Engineer: The target is an endonuclease/exonuclease/phosphatase domain-containing protein from a Thermoplasmata archaeon: MDVYDADALRNTIGFHEREREALSYLREWGFVDLFRVKNKKLKEYTWWDYRNASFRRNMGMRVDHIWSSEKLAKRCITCTIAREMRGMPKPSDHVPVIATIA

The starting minibinder has 82 residues: QRPPREVVEPPIEVALGAPPAEPRSLATFRRLVDEDGVDPDLVIMQANLFPGDPGAKRPELRVAFYDVAEGRPLTDAERRLQ

Here is the predicted structure of the unmutated complex.
Amino acid sequence: MDVYDADALRNTIGFHEREREALSYLREWGFVDLFRVKNKKLKEYTWWDYRNASFRRNMGMRVDHIWSSEKLAKRCITCTIAREMRGMPKPSDHVPVIATIA
Amino acid sequence: QRPPREVVEPPIEVALGAPPAEPRSLATFRRLVDEDGVDPDLVIMQANLFPGDPGAKRPELRVAFYDVAEGRPLTDAERRLQ
């Protein structure tokens, strides 16, 4: 395990900046983040570390995204995170993002 | 007239839970549009950010493309891409 896996995700300004930089290419191409277009609520995540009771403490990150052009985003009806799947037996540390498009 | 709806057809549901099998780039997407005739307004992009392997200096961005008009993902094998 990288010594910074959990702490890097919670406390690193450098990781957040590199994350923003990686996504800036998508924005420069004209793509938009469908979950953010349809939802303004904070603290909704797709991934939580298995360790440190991260899921119960909601110490996660939204690292799985669906992006589209602005035109296609207007056809998006819903974009949701299936958080409840993390409560299943032997769950993945990621949960799905689900978009419904007309 | 485009509003309120394009074509009346059933909604397409895309569930993206698994990371994409292979990393992609925007250059790959540009090639799909320019050379293979993919309509960028009919494609969604799954983007996953990983912290990377131990020792990695930056998060890894992995992408996959899904064609909403055909209701299925685009893959190198399925789209005859290199």
């Amino acid at each position: 395990m990288d010594v910074y896996d959990a702490d890097a995700l919670r406390n690193t300004i450098g990781f957040h900046e590199r994350e923003r930089e990686a996504l800036s290419y998508l924005r420069e191409w004209g793509f938009v983040d469908l979950f953010r277009v349809k939802n303004k609520k904070l603290k909704e995540y797709t991934w939580w570390d298995y360790r440190n009771a991260s899921f119960r403490r909601n110490m996660g990150m939204r690292v799985d995204h669906i992006w589209s052009s602005e035109k296609l985003a207007k056809r998006c009806i819903t974009c949701t995170i299936a958080r409840e799947m993390r409560g299943m037996p032997k769950p993945s540390d990621h949960v799905p993002v689900i978009a419904t498009i007309a | 007239q485009r509003p309120p709806r394009e074509v009346v057809e059933p909604p397409i549901e895309v569930a993206l839970g698994a990371p994409p099998a292979e990393p992609r780039s925007l250059a790959t997407f540009r090639r799909l549009v320019d050379e293979d005739g993919v309509d960028p307004d009919l494609v969604i992009m799954q983007a996953n950010l990983f912290p990377g392997d131990p020792g990695a200096k930056r998060p890894e961005l992995r992408v996959a493309f899904y064609d909403v008009a055909e209701g299925r993902p685009l893959t190198d094998a399925e789209r005859r891409l290199q």

Where does it sit?

Analyst: All structures and binding effects here are predictions, not experimental results. The binder's first strand pairs through backbone hydrogen bonds with target Val97, Ala99 and Ile101, and its second with target Val63, His65 and Trp67. Its first helix covers target Tyr25, Leu26, Trp29 and Phe31. Each variant swaps binder residues and is compared with the reference, the best design so far.

Engineer: What do V8L, I12L and N48T do?

Analyst: Predicted affinity is higher, making this the reference. Loop position 8 still has no stable partner. On the strands, Leu12 keeps the backbone bond to target Ile101, and Thr48 hydrogen-bonds to target Asp64 as asparagine did. Threonine's preference for strands may help, but the contacts don't explain the gain.

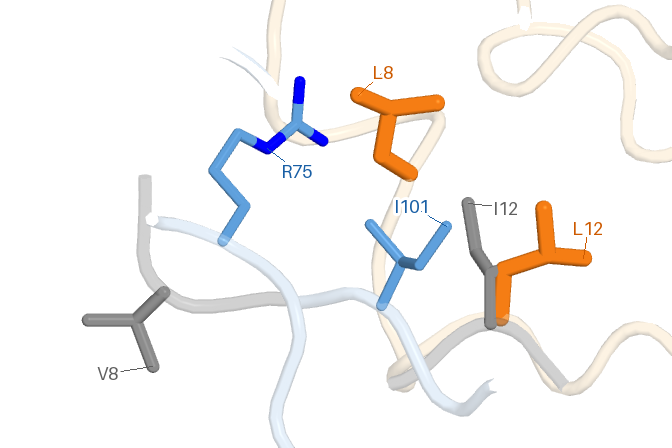
I12L and V8L near target Arg75 and Ile101, with old side chains gray, new ones orange and target residues blue. Dashes in these pictures mark polar contacts in a single prediction; only those that persist from model to model count as bonds in the text.

Engineer: And L12R, V14A and T48V?

Analyst: This variant has lower predicted affinity. The binder shifts, and positions 12 and 14 lose their backbone bonds to target Ile101 and Ala99. Val48 resembles threonine in shape but lacks the hydroxyl to bond with target Asp64. Either strand could be responsible.

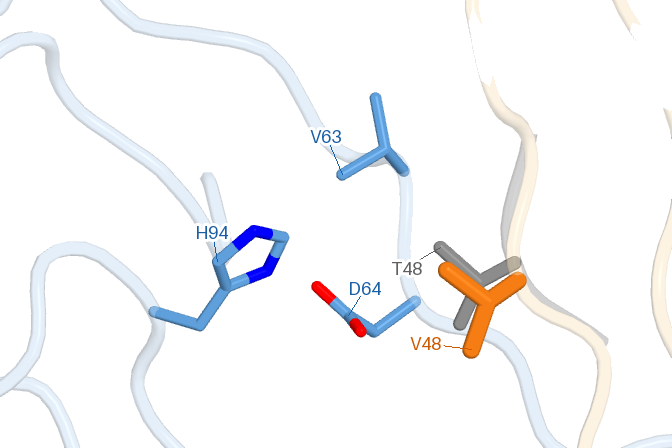
T48V beside target Val63, Asp64 and His94.

Engineer: What about V14G alone?

Analyst: Predicted affinity is lower. The binder moves, position 14 loses its bond to target Ala99, and neighboring Glu13 leaves target Ile98. Since that bond uses the backbone, valine probably serves to hold the strand extended, which flexible glycine does poorly.

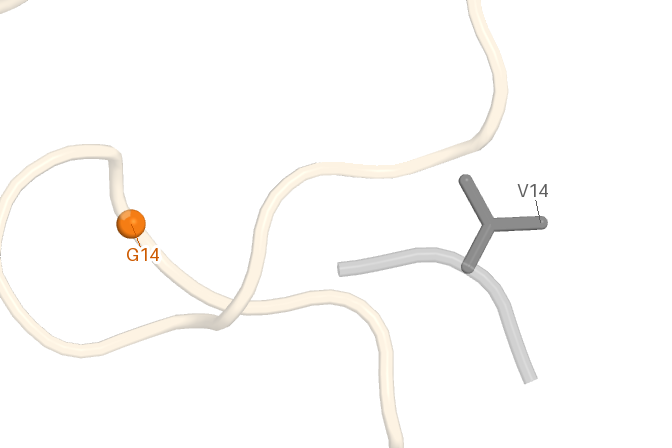
V14G, with the old binder laid onto the new pose.

Engineer: How do G17V, T48M and R58W fare?

Analyst: They lower predicted affinity. In the loops, Val17 gains packing against target Pro96, while Trp58 only grazes target Arg18, where arginine had packed. Met48 trades the hydrogen bond with target Asp64 for contact with His94. The new packing may not repay those losses.

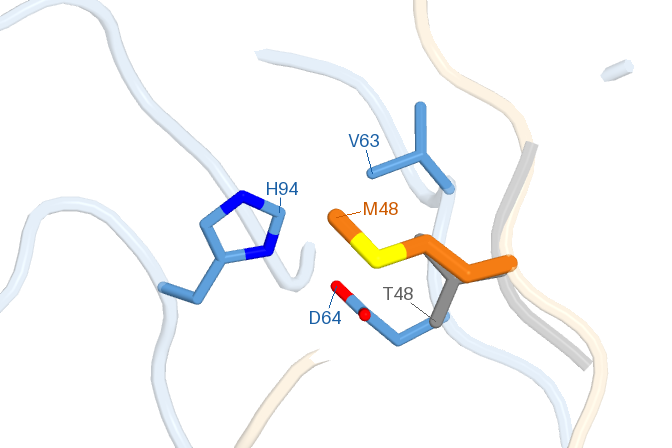
T48M with target Val63, Asp64 and His94.

Engineer: What happens with P11Y, L49E and P59E?

Analyst: Predicted affinity is far lower, and no reliable pose emerges. In the reference, Pro11 rests on target Ile77, Leu49 on target Glu19 and Leu23, and Pro59 on target Phe15 and Arg18. Glutamate at 49 would put negative charge beside an acid and a hydrophobic residue, though losing two rigid loop prolines could also matter.

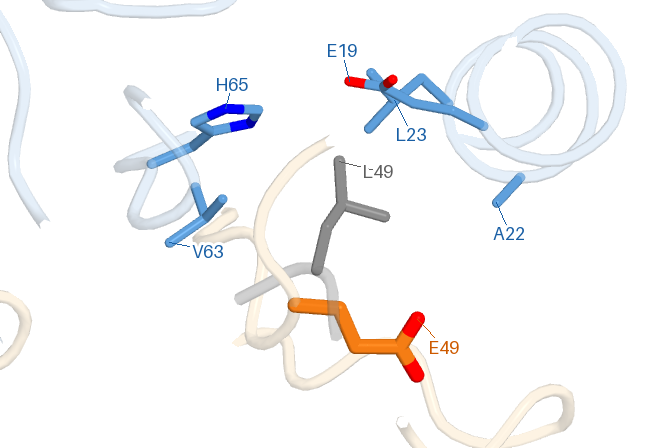
L49E laid onto the earlier pose, near target Glu19, Leu23 and Val63.

Engineer: And P11Q, E13R and L61H?

Analyst: Here predicted affinity is much lower, with the binder's placement uncertain. Pro11 had covered target Ile77, Glu13 lay against target Ile98, and third-strand Leu61 brushed target Ala22. This variant and the previous one both replace Pro11, which suggests it matters without proving it.

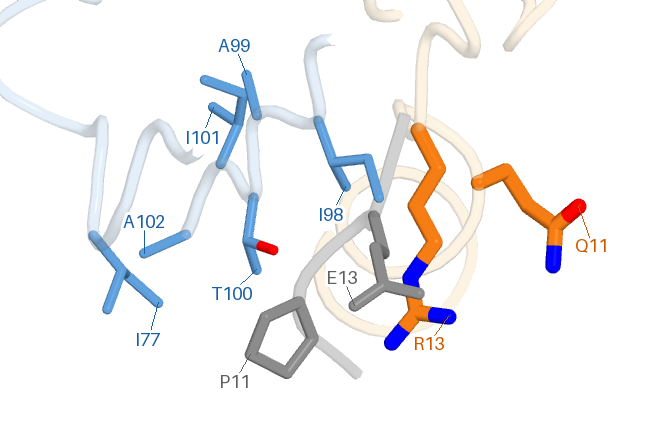
E13R and P11Q near target Ile77, Ile98 and Thr100.

Engineer: What comes of L12M, P19Q and L26F?

Analyst: Lower predicted affinity. Met12 preserves the backbone bond to target Ile101, but Gln19 gives up proline's loop contact with target His94. On the binder's helix, Phe26 adds target Trp29 to its partners Tyr25 and Leu26. That extra aromatic contact may be outweighed by a looser loop.

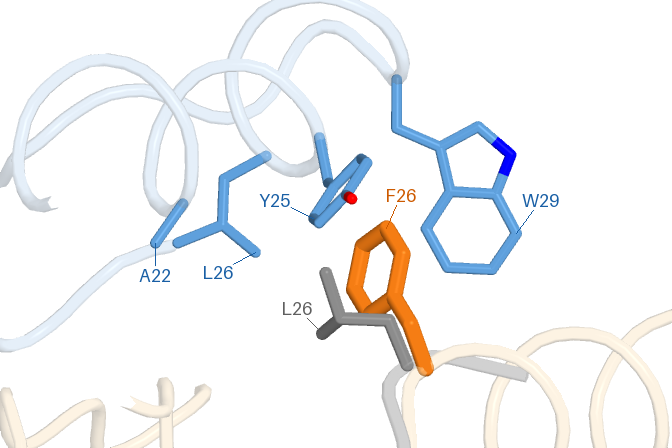
L26F against target Tyr25, Leu26 and Trp29.

Engineer: How about E13D, R30A and L42G?

Analyst: Predicted affinity comes out lower. Asp13 exchanges packing on target Ile98 for a hydrogen bond to Thr100. Ala30 still touches target Trp29, but binder Phe29 no longer does. Loop position 42 remains marginal, near target Leu72. Reduced hydrophobic coverage is a plausible cause.

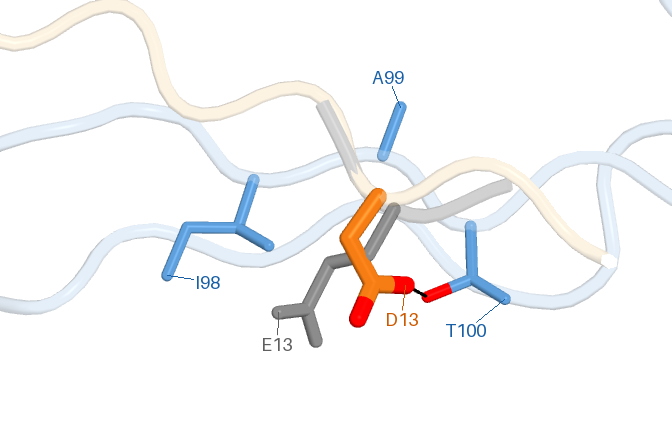
E13D beside target Ile98, Ala99 and Thr100.

Engineer: What do L8V, M45P and T48Q give?

Analyst: Far lower predicted affinity, without a dependable pose. Leu8 had no lasting contact, and Thr48 bonded to target Asp64. Met45 lay against target Leu26 and Phe31 and paired with the backbone of Trp67. Proline lacks an amide hydrogen and distorts strands, making it my main suspect.

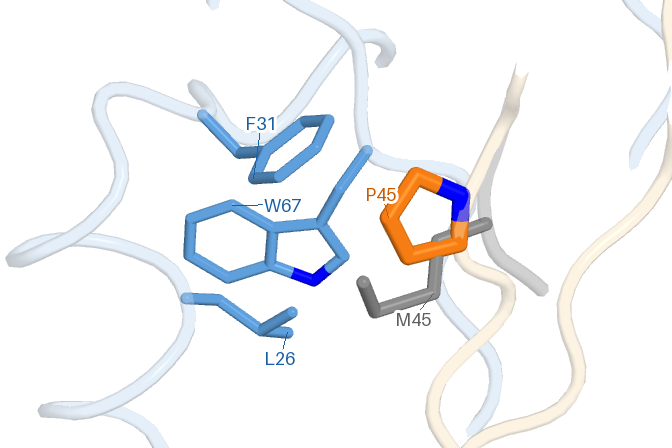
M45P near target Leu26, Phe31 and Trp67.

Engineer: And V14I, A18G and M45A?

Analyst: Predicted affinity is higher, and all three enter the reference. Ile14 keeps the bond to target Ala99, and loop residue Gly18 now skims target Asp64 and His94. Ala45 sheds methionine's packing but retains the backbone bond to target Trp67, while binder Phe65 settles against target Phe31. Strand pairing seems more important than bulk at 45, though no swap earns individual credit.

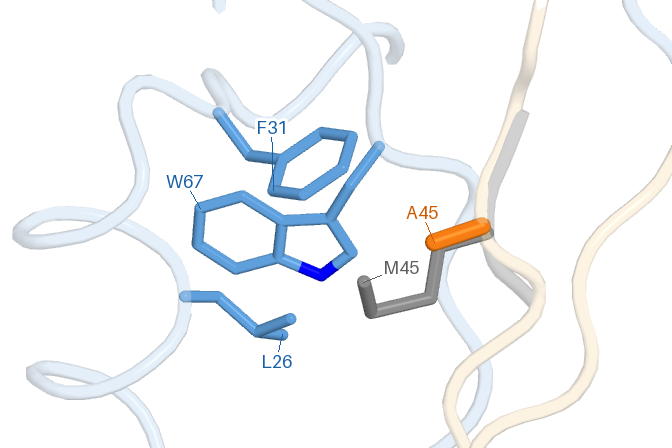
M45A near target Leu26, Phe31 and Trp67.

Engineer: What does V68A do by itself?

Analyst: It lowers predicted affinity. This loop position still meets target Leu72, but alanine offers less hydrophobic surface. Elsewhere, Phe65 leaves target Phe31 and Pro59 leaves target Glu19, although Ile44 gains target Ile101. Valine may help seat the binder.

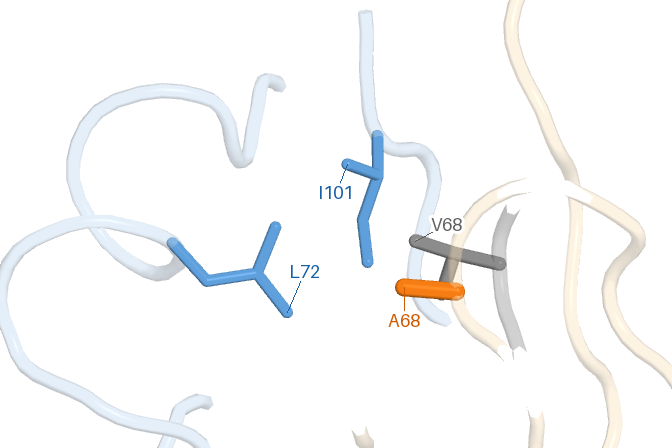
V68A with target Leu72 and Ile101.

Engineer: And G17R by itself?

Analyst: With arginine, predicted affinity is higher, so it joins the reference. Glycine, just past the first strand, hardly reached target Val95 and Pro96. Arg17 lies against target Ser92, His94 and Pro96. No salt bridge appears, so the benefit probably comes from the long side chain covering this loop.

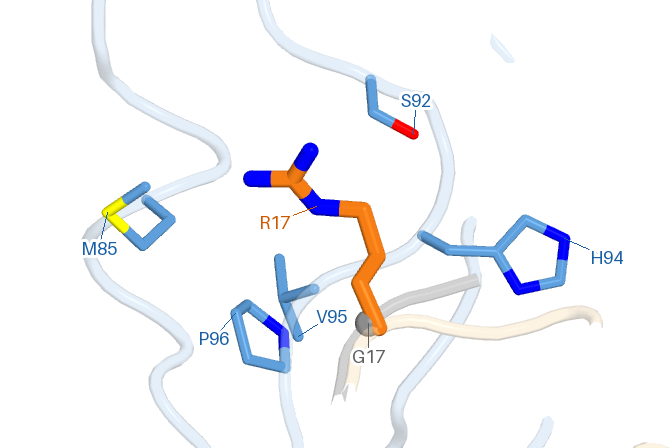
G17R beside target Ser92, His94 and Pro96.

Engineer: What about E13R, A15V and R17A?

Analyst: Together they give lower predicted affinity. First-strand positions 13 and 15 both stay on target Ile98. Ala17 retains target Pro96 but loses Ser92 and His94. That shorter reach may contribute, as may the charge reversal at 13.

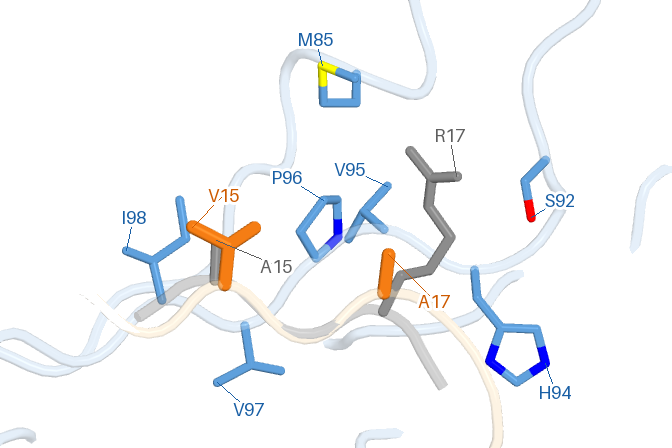
R17A and A15V near target Ser92, His94, Pro96 and Ile98.

Engineer: How do L12Y, F29L and R30Y compare?

Analyst: Predicted affinity is lower than the reference's. Tyr12 adds packing to its bond with target Ile101, and Tyr30 stays on target Trp29. However, Leu29 loses target Phe31, and Glu13 and Ala15 come off target Ile98. Those losses may outweigh the gains, including a salt bridge from Asp41 to target Lys71.

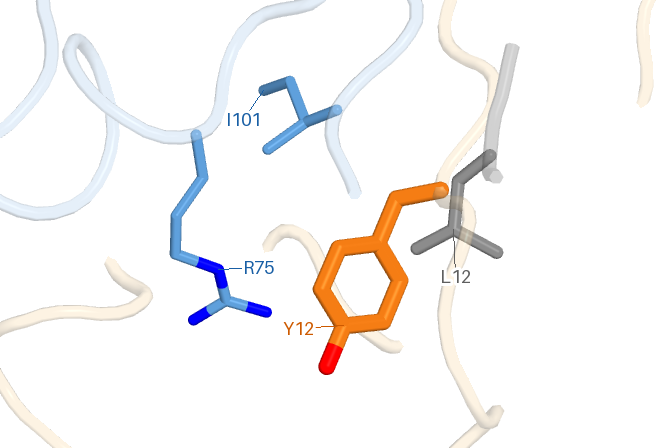
L12Y beside target Arg75 and Ile101.

Engineer: What happens with I14R, L42A and R58A?

Analyst: Predicted affinity is far lower. Arg14 loses the backbone bond to target Ala99, and nearby binder residues release target Ile98 and Ser92. Position 42 stays peripheral, and Ala58 removes a positive charge near target Arg18, which ought to be harmless. Disruption of the first strand is the likeliest explanation.

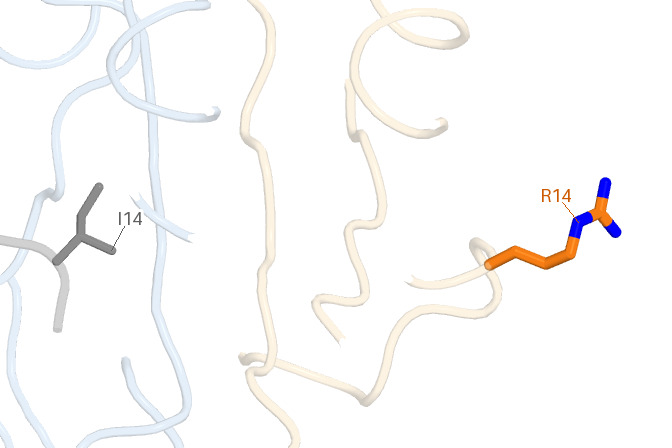
I14R, with the old binder laid onto the new pose.

Engineer: And P11K, G18I and A47S?

Analyst: These give much lower predicted affinity. Lys11 leaves proline's partners, target Ile77 and Thr100, and pairs with Ile101. Ser47 bonds to target Val63, where alanine paired with His65. Ile18 has no stable contact, and Arg17 loses target Ser92 and His94. Both strands appear to slip out of register, though the responsible swap is unclear.

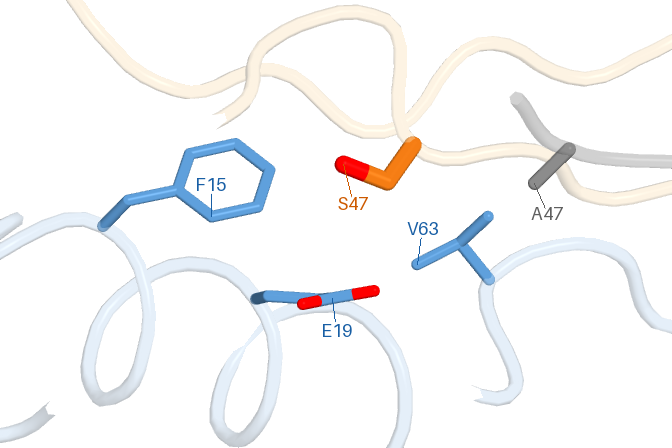
A47S near target Phe15, Glu19 and Val63, with the old binder laid onto the new pose.

Engineer: What about A15V, L16Q and R17A?

Analyst: Predicted affinity is essentially unchanged, so the reference stands. Val15 stays on target Ile98, while Ala17 keeps only a glancing contact with target Pro96. Gln16 preserves the backbone bond to target Val97 and adds packing on Ile66 and Val97. The earlier variant with A15V and R17A fared worse, so either L16Q compensates here, E13R hurt there, or both.

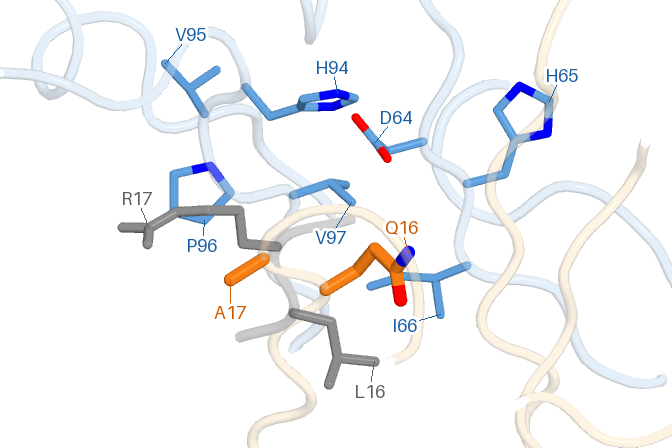
L16Q and R17A near target Ile66, His94, Pro96 and Val97.

Engineer: Which design is best overall?

Analyst: The one carrying V8L, I12L, V14I, G17R, A18G, M45A and N48T, with a confidently modelled interface and far higher predicted affinity than the start: QRPPREVLEPPLEIALRGPPAEPRSLATFRRLVDEDGVDPDLVIAQATLFPGDPGAKRPELRVAFYDVAEGRPLTDAERRLQ

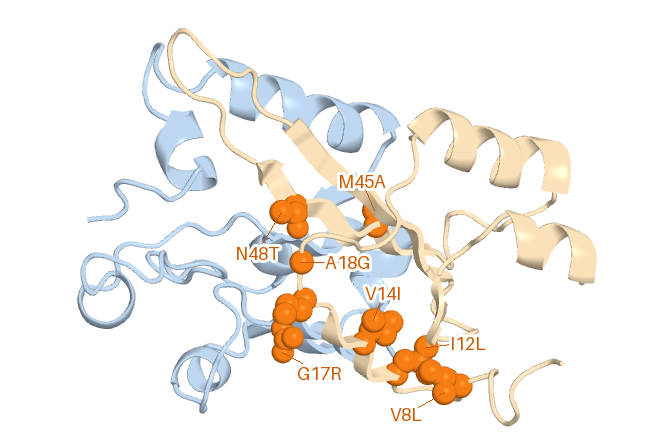
The final complex, with the target pale blue, the binder pale orange and side chains that differ from the start as orange spheres.

Engineer: So what does this target want from a binder?

Analyst: The predictions favor two strands held in register, with binder positions 12, 14 and 16 pairing with target Ile101, Ala99 and Val97, and positions 45, 47 and 49 with target Trp67, His65 and Val63. Single swaps support a branched, strand-forming residue at 14, arginine's reach at 17, and valine over alanine at 68.

Combined swaps point more tentatively to proline at 11, a small hydrogen-bond donor at 48 for target Asp64, leucine at 49 beside the target helix, and phenylalanine at 29 for target Trp29 and Phe31. Alanine suffices at 45 and 47. The predictions argue against glycine at 14, and probably against arginine there, proline at 45 and an acid at 49. Above all, they disfavor gaining side-chain contacts at the expense of strand pairing.